Interviewer: At the heart of this site is a methionine on a helix of the target, a TIR domain-containing protein from Xanthomonas. The binder is an antibody Fv, numbered sequentially along each chain.

The target sequence: MTKKRAFISFDYHHDEGAKTMLAGQAKLPDSPFDFKDNSVDEHLTGDWQEKVKRRMDNVDVVIVLCGQHTHTAMGVAAELRIAKEKNKPYFLLAAYSDKTCTKPTSASETDKLYNWTWDNLKILIGGGR

The starting design: VH: DVQLVESGGGLVQPGGSRKLSCAASGFTFSDYYMHWVRQAPEKGLEWVAYIDPGSNMKYYADTVKGRFTISRDNPKNTLFLQMTSLRSEDTAMYYCARSDMGTKGSSLAMDVWGAGTTVTVSS VL: DIQLTQSPASLAVSLGQRVTISCRASESVSFSYSKLLQWYQQKPGQPPKLLIYAASKLQSGVPARFSGSGSGTDFSLNIHPVEEDDIAMYFCQQSFIPPFTFGGGTKLEIK

This is the structural model for those sequences.
Amino acid sequence: MTKKRAFISFDYHHDEGAKTMLAGQAKLPDSPFDFKDNSVDEHLTGDWQEKVKRRMDNVDVVIVLCGQHTHTAMGVAAELRIAKEKNKPYFLLAAYSDKTCTKPTSASETDKLYNWTWDNLKILIGGGR
Amino acid sequence: DVQLVESGGGLVQPGGSRKLSCAASGFTFSDYYMHWVRQAPEKGLEWVAYIDPGSNMKYYADTVKGRFTISRDNPKNTLFLQMTSLRSEDTAMYYCARSDMGTKGSSLAMDVWGAGTTVTVSS
Amino acid sequence: DIQLTQSPASLAVSLGQRVTISCRASESVSFSYSKLLQWYQQKPGQPPKLLIYAASKLQSGVPARFSGSGSGTDFSLNIHPVEEDDIAMYFCQQSFIPPFTFGGGTKLEIK
């Protein structure tokens, strides 16, 4: 399986630890994905969404890393909207196995929140839902 | 008091099996990543494996991959290391340790360690 | 695997002096604003004890004479002033890319 290039959307204020762990897993030899790009700390600039659109042109899949406060993360909500507009494959991944994780406000009722397991990552990256 | 206590060590023959236990107390065990780290006599530290709070994600050092299995029983506040196909180079003090994901700063530092249990692989 | 090289392997210093222990990683263990490098102390017959996490943050209960610095591939543990209680092995450890490897250790003695 060829590694897929991934954009990781995450709540910068709360979930940087989870994003960092996922990025470390991407570097493993057997990982199904490469960490390519992620949410930026530039959400307050006027051109940040255009920057995100350009980054998403260079990835195969968007991973939406959902923590306890993701329902309040307006940047993540906007990034998922952009992924949908560009018809980018995406999936929602629970950042914590021991905490209640929430979806961004741009998620639909049919968007499942998947457990963060190696088996799920392989399936989800490969396009399974 | 936050405490981790390993057990299950001892003498075992090459090719044998052994299951180590780590009993946790004084904290919410199910909130934490757990690790096994070993130290051969007169040697440095070798990270062995970790398991996330929900048993959704596990990772092993190459030196033990395929032979060792990490697991946990959260209701019983217990971490396990099932070891099989033991070799003389597996002789070490085995420590369990906890870490969290480090929601700020992302450290995954192992802030509490047990006193260890010794596994000796000898014919 | 990320290899961590510590130097020196051992040293002996006088009470009150400054000690600097180096840890060099084979590839970066800094990612975004995170520095995934820890320092542990291990006294004879005891398990390791966390001193520094995230390269420079002092663990609760650890004396302020311990400090850490660095980023990317180059990190340091500093002890000043050195006290008799500091006779131990010191290990760095990275927590970015599994396996979460340790450095080879540095033995500190008081002469």

How does the antibody meet that methionine?

Designer: Heavy-chain Y33, M101 and L108 gather around it, at target M21. The light chain covers neighbouring target residues, including K19, T20 and A23, while CDR-H2 reaches the target loops bearing S97 and W118. All the structures and outcomes here are computed rather than measured, so they may be mistaken.

Interviewer: What happens with heavy-chain D31E and light-chain F96N?

Designer: This mutant comes out far behind in the prediction, with no reliable placement. In CDR-L3, F96 originally rests against target T20, A23, G24 and K27, a surface that small, polar asparagine probably covers poorly. In CDR-H1, D31 sits near target D98, and glutamate keeps that like charge. Either substitution could contribute.

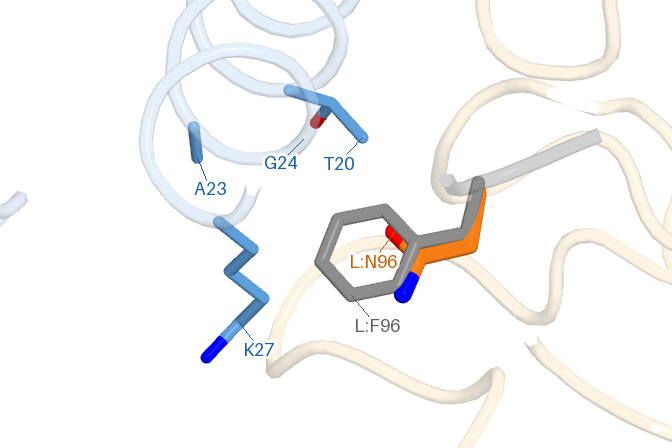
Light-chain F96N overlaid on the earlier pose, with the old side chain gray, the new one orange, and target T20, A23, G24 and K27 blue. The close-ups each come from a single predicted structure, whose polar contacts are dashed; the description keeps to bonds found in a majority of the models.

Interviewer: And heavy-chain D31S with light-chain F31L?

Designer: It is predicted to bind far more weakly than the start. Serine removes the charge near target D98, but leucine replaces a CDR-L1 ring that touches target K19, T20, A23 and F35. Losing that broad face may outweigh any electrostatic relief, though no dependable pose shows this.

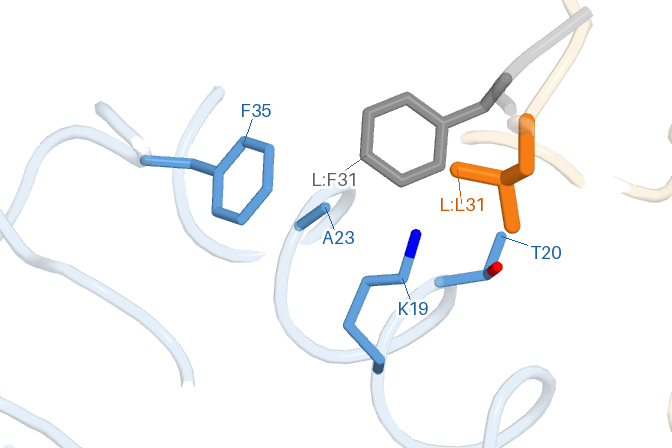
Light-chain F31L overlaid on the earlier pose beside target K19, T20, A23 and F35.

Interviewer: What about heavy-chain G54N and light-chain F96A?

Designer: That pair is far inferior by the score, and its binding geometry is uncertain. The backbone of G54, in CDR-H2, hydrogen-bonds to target S97, perhaps in a conformation that favors glycine. Alanine, meanwhile, strips away the F96 ring. The two effects cannot be separated.

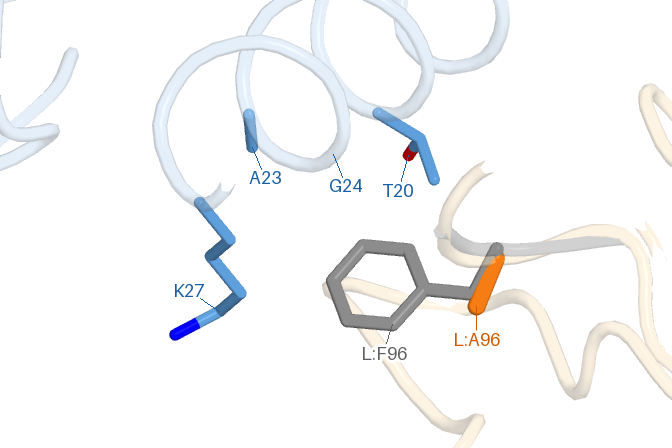
Light-chain F96A set on the earlier pose near target T20, A23, G24 and K27.

Interviewer: How do heavy-chain Y33I and N56T fare?

Designer: The modelled interface deteriorates sharply, so the start remains the incumbent, the best design so far. There, Y33 in CDR-H1 lies against target M21, and N56 in CDR-H2 against target T117. Both replacements branch close to the backbone and may fit awkwardly, but their contacts cannot be trusted.

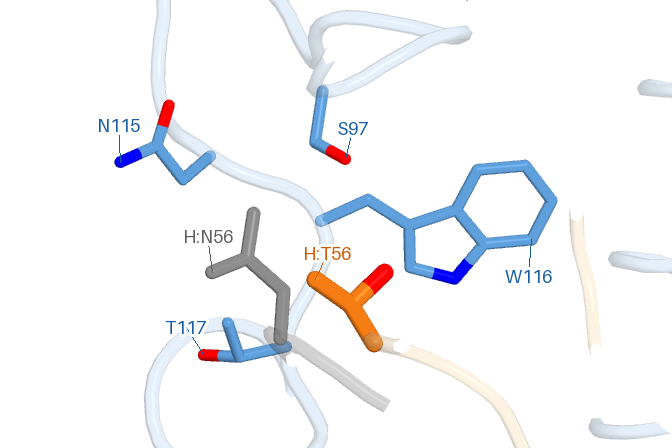
Heavy-chain N56T with target S97, N115, W116 and T117.

Interviewer: What do heavy-chain M101F and T103E do?

Designer: They come out ahead in the prediction, and both CDR-H3 substitutions are carried forward. F101 keeps methionine's contacts with target G17, A18, M21 and Y96, where a rigid ring may fit more snugly. T103 has no consistent partner, whereas E103 leans on target H14 and hydrogen-bonds to target H69. Heavy-chain S106 loses touch with target T20, but the pair gains overall.

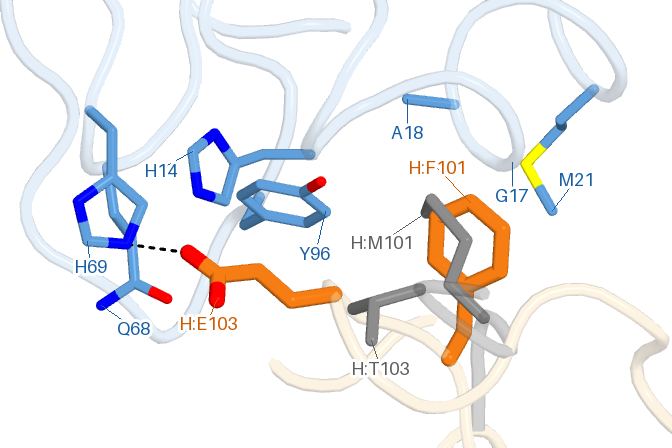
Heavy-chain M101F and T103E among target H14, G17, A18, M21, H69 and Y96.

Interviewer: Suppose we add heavy-chain Y59T and light-chain S32E.

Designer: This mutant is predicted to bind more tightly and becomes the incumbent. In CDR-L1, serine's hydrogen bond to target K19 becomes a salt bridge, although the glutamate also sits near acidic target E16. In CDR-H2, T59 trades tyrosine's contact with target L28 for a hydrogen bond to target W118, and heavy-chain N56 now also touches target N115. Either new polar interaction could explain the gain.

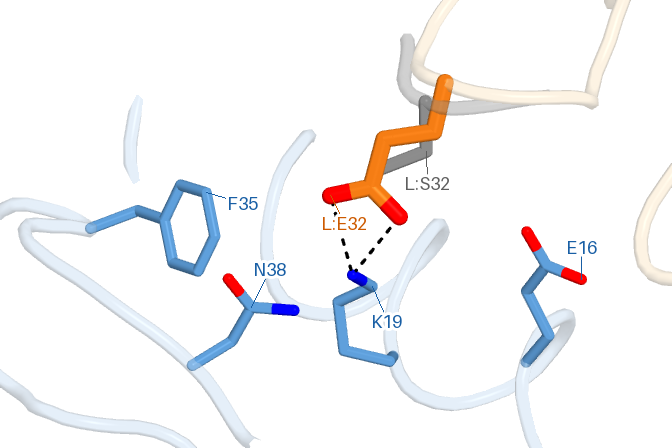
Light-chain S32E beside target E16, K19, F35 and N38.

Interviewer: What comes of light-chain L36F and I97Y?

Designer: They fall far behind the incumbent in the prediction. L36 in CDR-L1 meets target T20, and I97 in CDR-L3 meets target K27. Larger aromatic side chains may crowd this helix, although the mutant has no settled pose to confirm it.

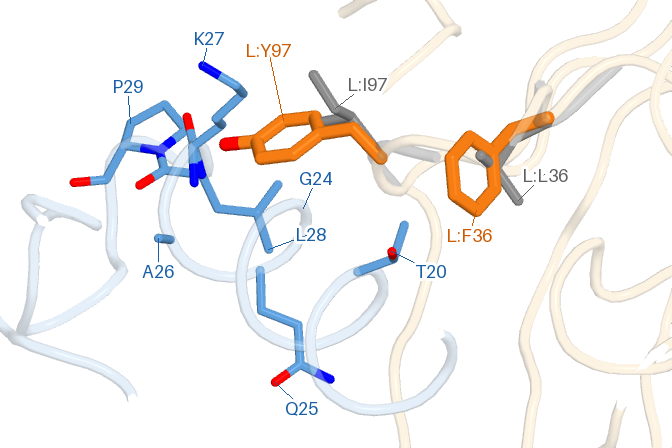
Light-chain I97Y and L36F overlaid on the earlier pose near target T20, G24, K27 and L28.

Interviewer: And heavy-chain Y33I, this time with heavy-chain N56Y?

Designer: By the score, it is far inferior. I33 still touches target M21, and Y56 keeps target N115 and T117 while adding S97. Heavy-chain Y50 gains contact with target M21, but heavy-chain F101 and S106 both lose target G17, suggesting that CDR-H3 sits less well. Y33I appears in both unfavorable mutants at these positions, which makes it a suspect without isolating it.

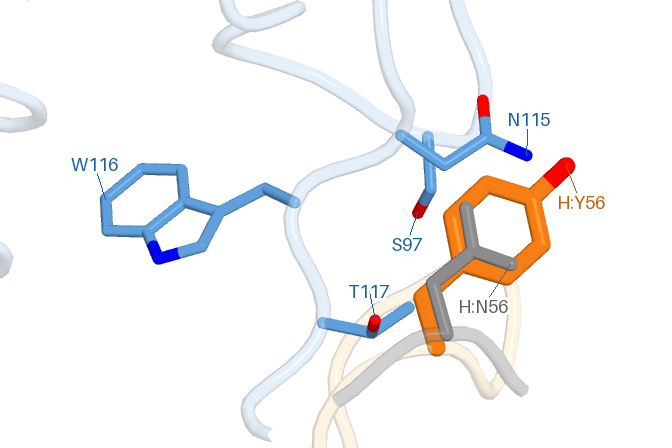
Heavy-chain N56Y with target S97, N115, W116 and T117.

Interviewer: How about heavy-chain E103I with light-chain S34T?

Designer: Predicted binding is much weaker, and no clear arrangement emerges. Isoleucine removes a like charge near target D15, but cannot make glutamate's hydrogen bond to target H69. Since S34 in CDR-L1 only grazes target T20, the heavy-chain substitution seems the likelier cause.

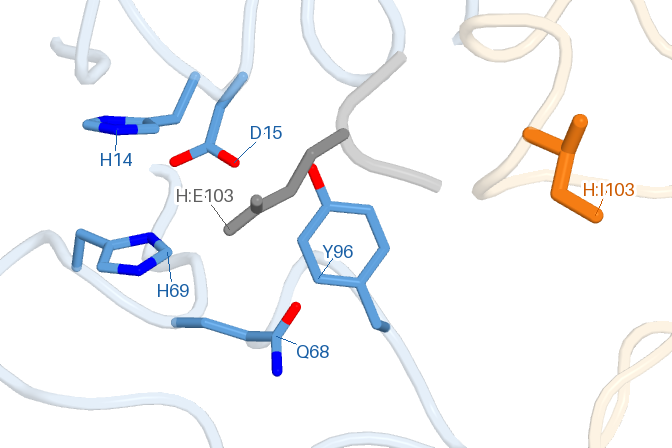
Heavy-chain E103I set on the earlier pose near target H14, D15 and H69.

Interviewer: What follows from heavy-chain S30Y and light-chain Y33M?

Designer: The mutant comes out about level in the prediction, so the incumbent stays. In CDR-H1, S30 hardly reaches target D98, while Y30 rests on it and hydrogen-bonds to the backbone of target S97. In CDR-L1, methionine gives up most of tyrosine's contact with target E16. A gain and a loss may cancel, or neither may matter much.

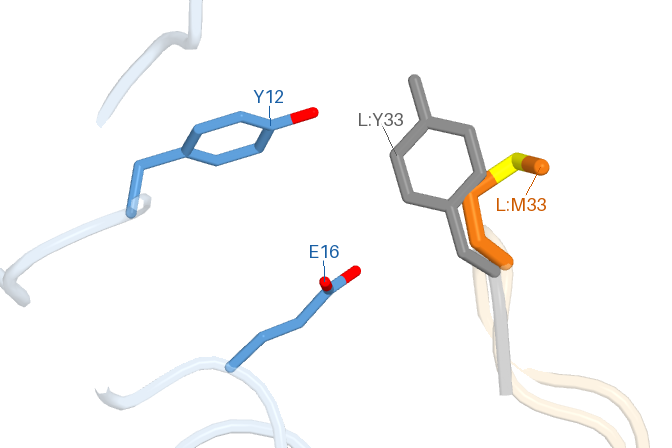
Light-chain Y33M beside target Y12 and E16.

Interviewer: And heavy-chain E103D with light-chain L36F?

Designer: Here the modelled interface deteriorates badly, leaving the pose in doubt. Aspartate keeps the charge but may be too short to reach target H69. However, L36F again puts extra bulk where leucine meets target T20, so the loss cannot be assigned to the shorter acid alone.

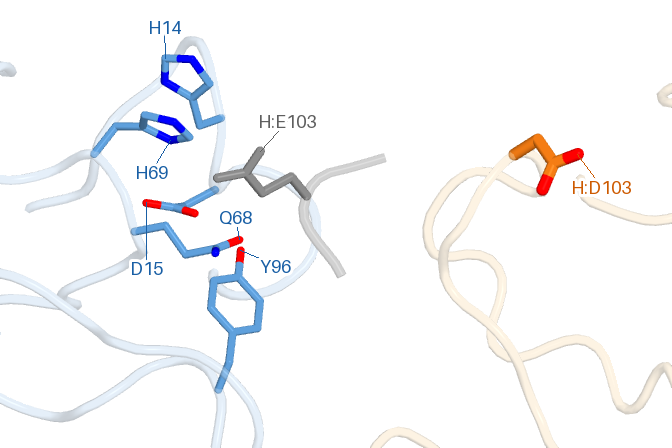
Heavy-chain E103D overlaid on the earlier pose near target H14, D15 and H69.

Interviewer: Where do heavy-chain Y33Q and light-chain P98N land?

Designer: Far behind in the prediction, without a credible docking. The incumbent's Y33 touches target M21, and its P98, in CDR-L3, touches target L28. Polar amides probably suit these hydrophobic partners poorly, and removing proline may also loosen the loop.

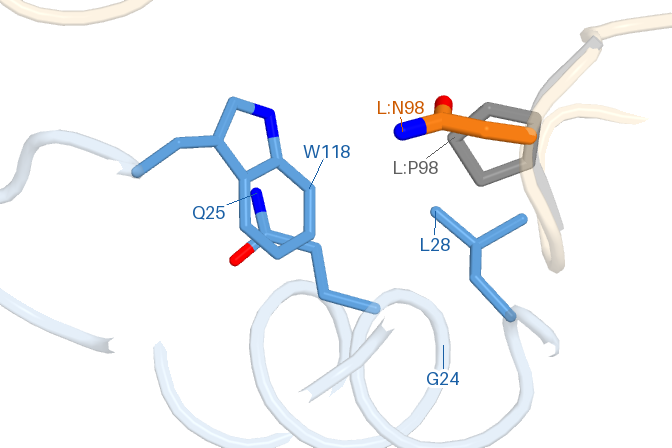
Light-chain P98N set on the earlier pose near target G24, Q25, L28 and W118.

Interviewer: What does heavy-chain D100E do alone?

Designer: It is superior by the score and joins the incumbent. Neither aspartate nor the longer glutamate holds a lasting contact with the target from this CDR-H3 position, so the contacts do not explain the gain.

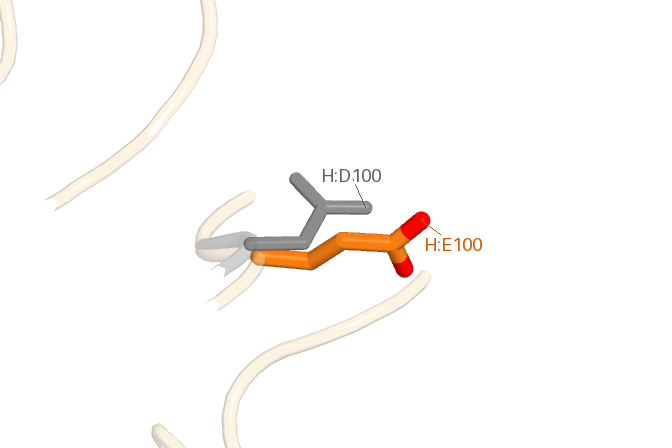
Heavy-chain D100E, with no target residue close enough to be drawn.

Interviewer: And light-chain P98I alone?

Designer: The mutant is predicted to bind much more weakly and cannot be placed with confidence. Isoleucine is hydrophobic, so a nonpolar partner for target L28 is apparently not enough. Proline's compact ring or its hold on the backbone may be what counts, which also fits the asparagine mutant.

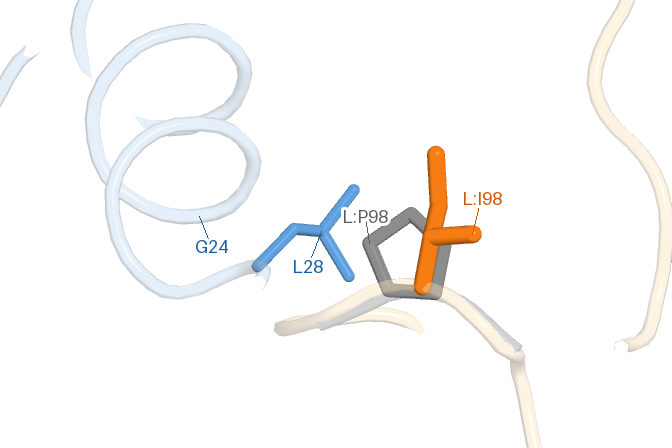
Light-chain P98I overlaid on the earlier pose beside target G24 and L28.

Interviewer: What is the effect of heavy-chain S107I?

Designer: The modelled interface deteriorates greatly. S107 in CDR-H3 has no persistent target contact, and the mutant has no trustworthy pose, so contacts offer no explanation. A bulky, branched side chain might disturb the loop that carries heavy-chain F101, E103 and L108.

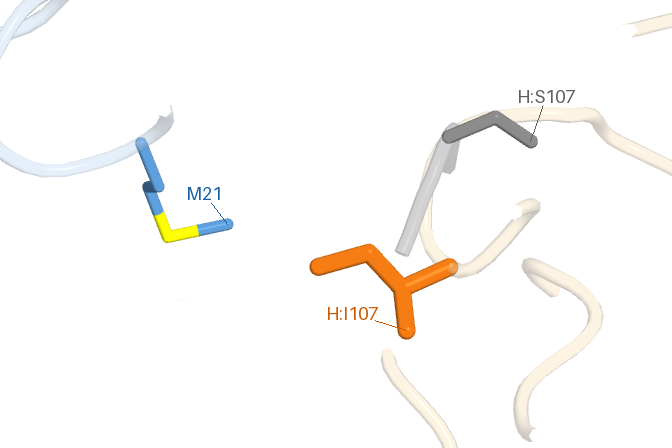
Heavy-chain S107I set on the earlier pose near target M21.

Interviewer: How does light-chain F31L behave by itself?

Designer: It is far inferior by the score, again with uncertain placement. This time heavy-chain D31 is unchanged, so the leucine alone is enough to cause the loss. It presumably cannot span target K19, T20, A23 and F35 as the flat ring does.

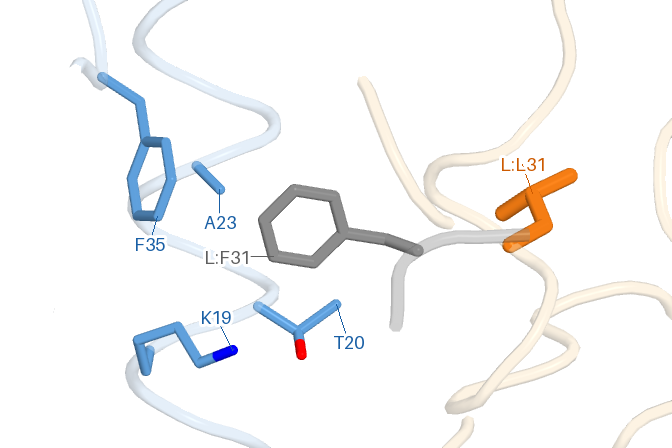
Light-chain F31L overlaid on the earlier pose among target K19, T20, A23 and F35.

Interviewer: Which design stands best overall?

Designer: The one carrying heavy-chain Y59T, D100E, M101F and T103E with light-chain S32E. It comes out far ahead of the start in the prediction, and its interface is modelled with confidence.

Its sequence: VH: DVQLVESGGGLVQPGGSRKLSCAASGFTFSDYYMHWVRQAPEKGLEWVAYIDPGSNMKTYADTVKGRFTISRDNPKNTLFLQMTSLRSEDTAMYYCARSEFGEKGSSLAMDVWGAGTTVTVSS VL: DIQLTQSPASLAVSLGQRVTISCRASESVSFEYSKLLQWYQQKPGQPPKLLIYAASKLQSGVPARFSGSGSGTDFSLNIHPVEEDDIAMYFCQQSFIPPFTFGGGTKLEIK

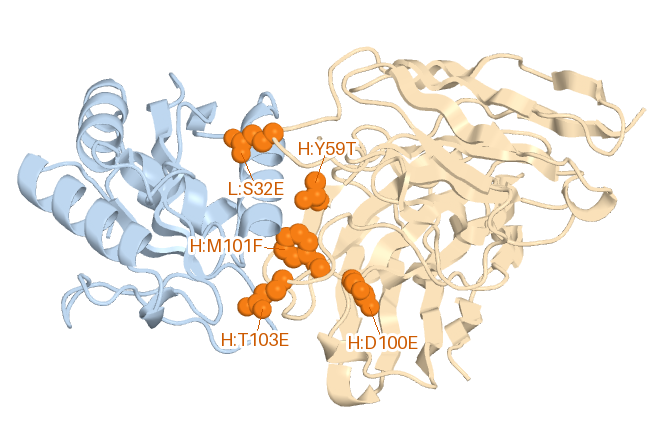
The whole final complex, with the target pale blue, the binder pale orange and the side chains that differ from the start as orange spheres.

Interviewer: So what does this target want from a binder?

Designer: The predictions favor a close, largely nonpolar fit along the target helix. That means heavy-chain Y33, F101 and L108 around target M21, aromatic light-chain F31 and F96 over target T20 and A23, and light-chain I97 and P98 against target K27 and L28. The evidence is cleanest for light-chain F31 and P98, each replaced alone.

Around that core they favor polar partners: heavy-chain D52 and the G54 backbone for target S97, heavy-chain E103 for target H69, and light-chain E32 for target K19. Those two glutamates each arrive with another substitution, so their individual worth is uncertain. Heavy-chain T59's hydrogen bond does not persist in the final model, and heavy-chain E100 is favored without a direct partner.

The predictions argue against trading light-chain F31 for leucine, or light-chain P98 or heavy-chain S107 for isoleucine. More tentatively, from paired substitutions, they disfavor removing the rings of heavy-chain Y33 and light-chain F96, shortening or neutralizing heavy-chain E103, and enlarging light-chain L36.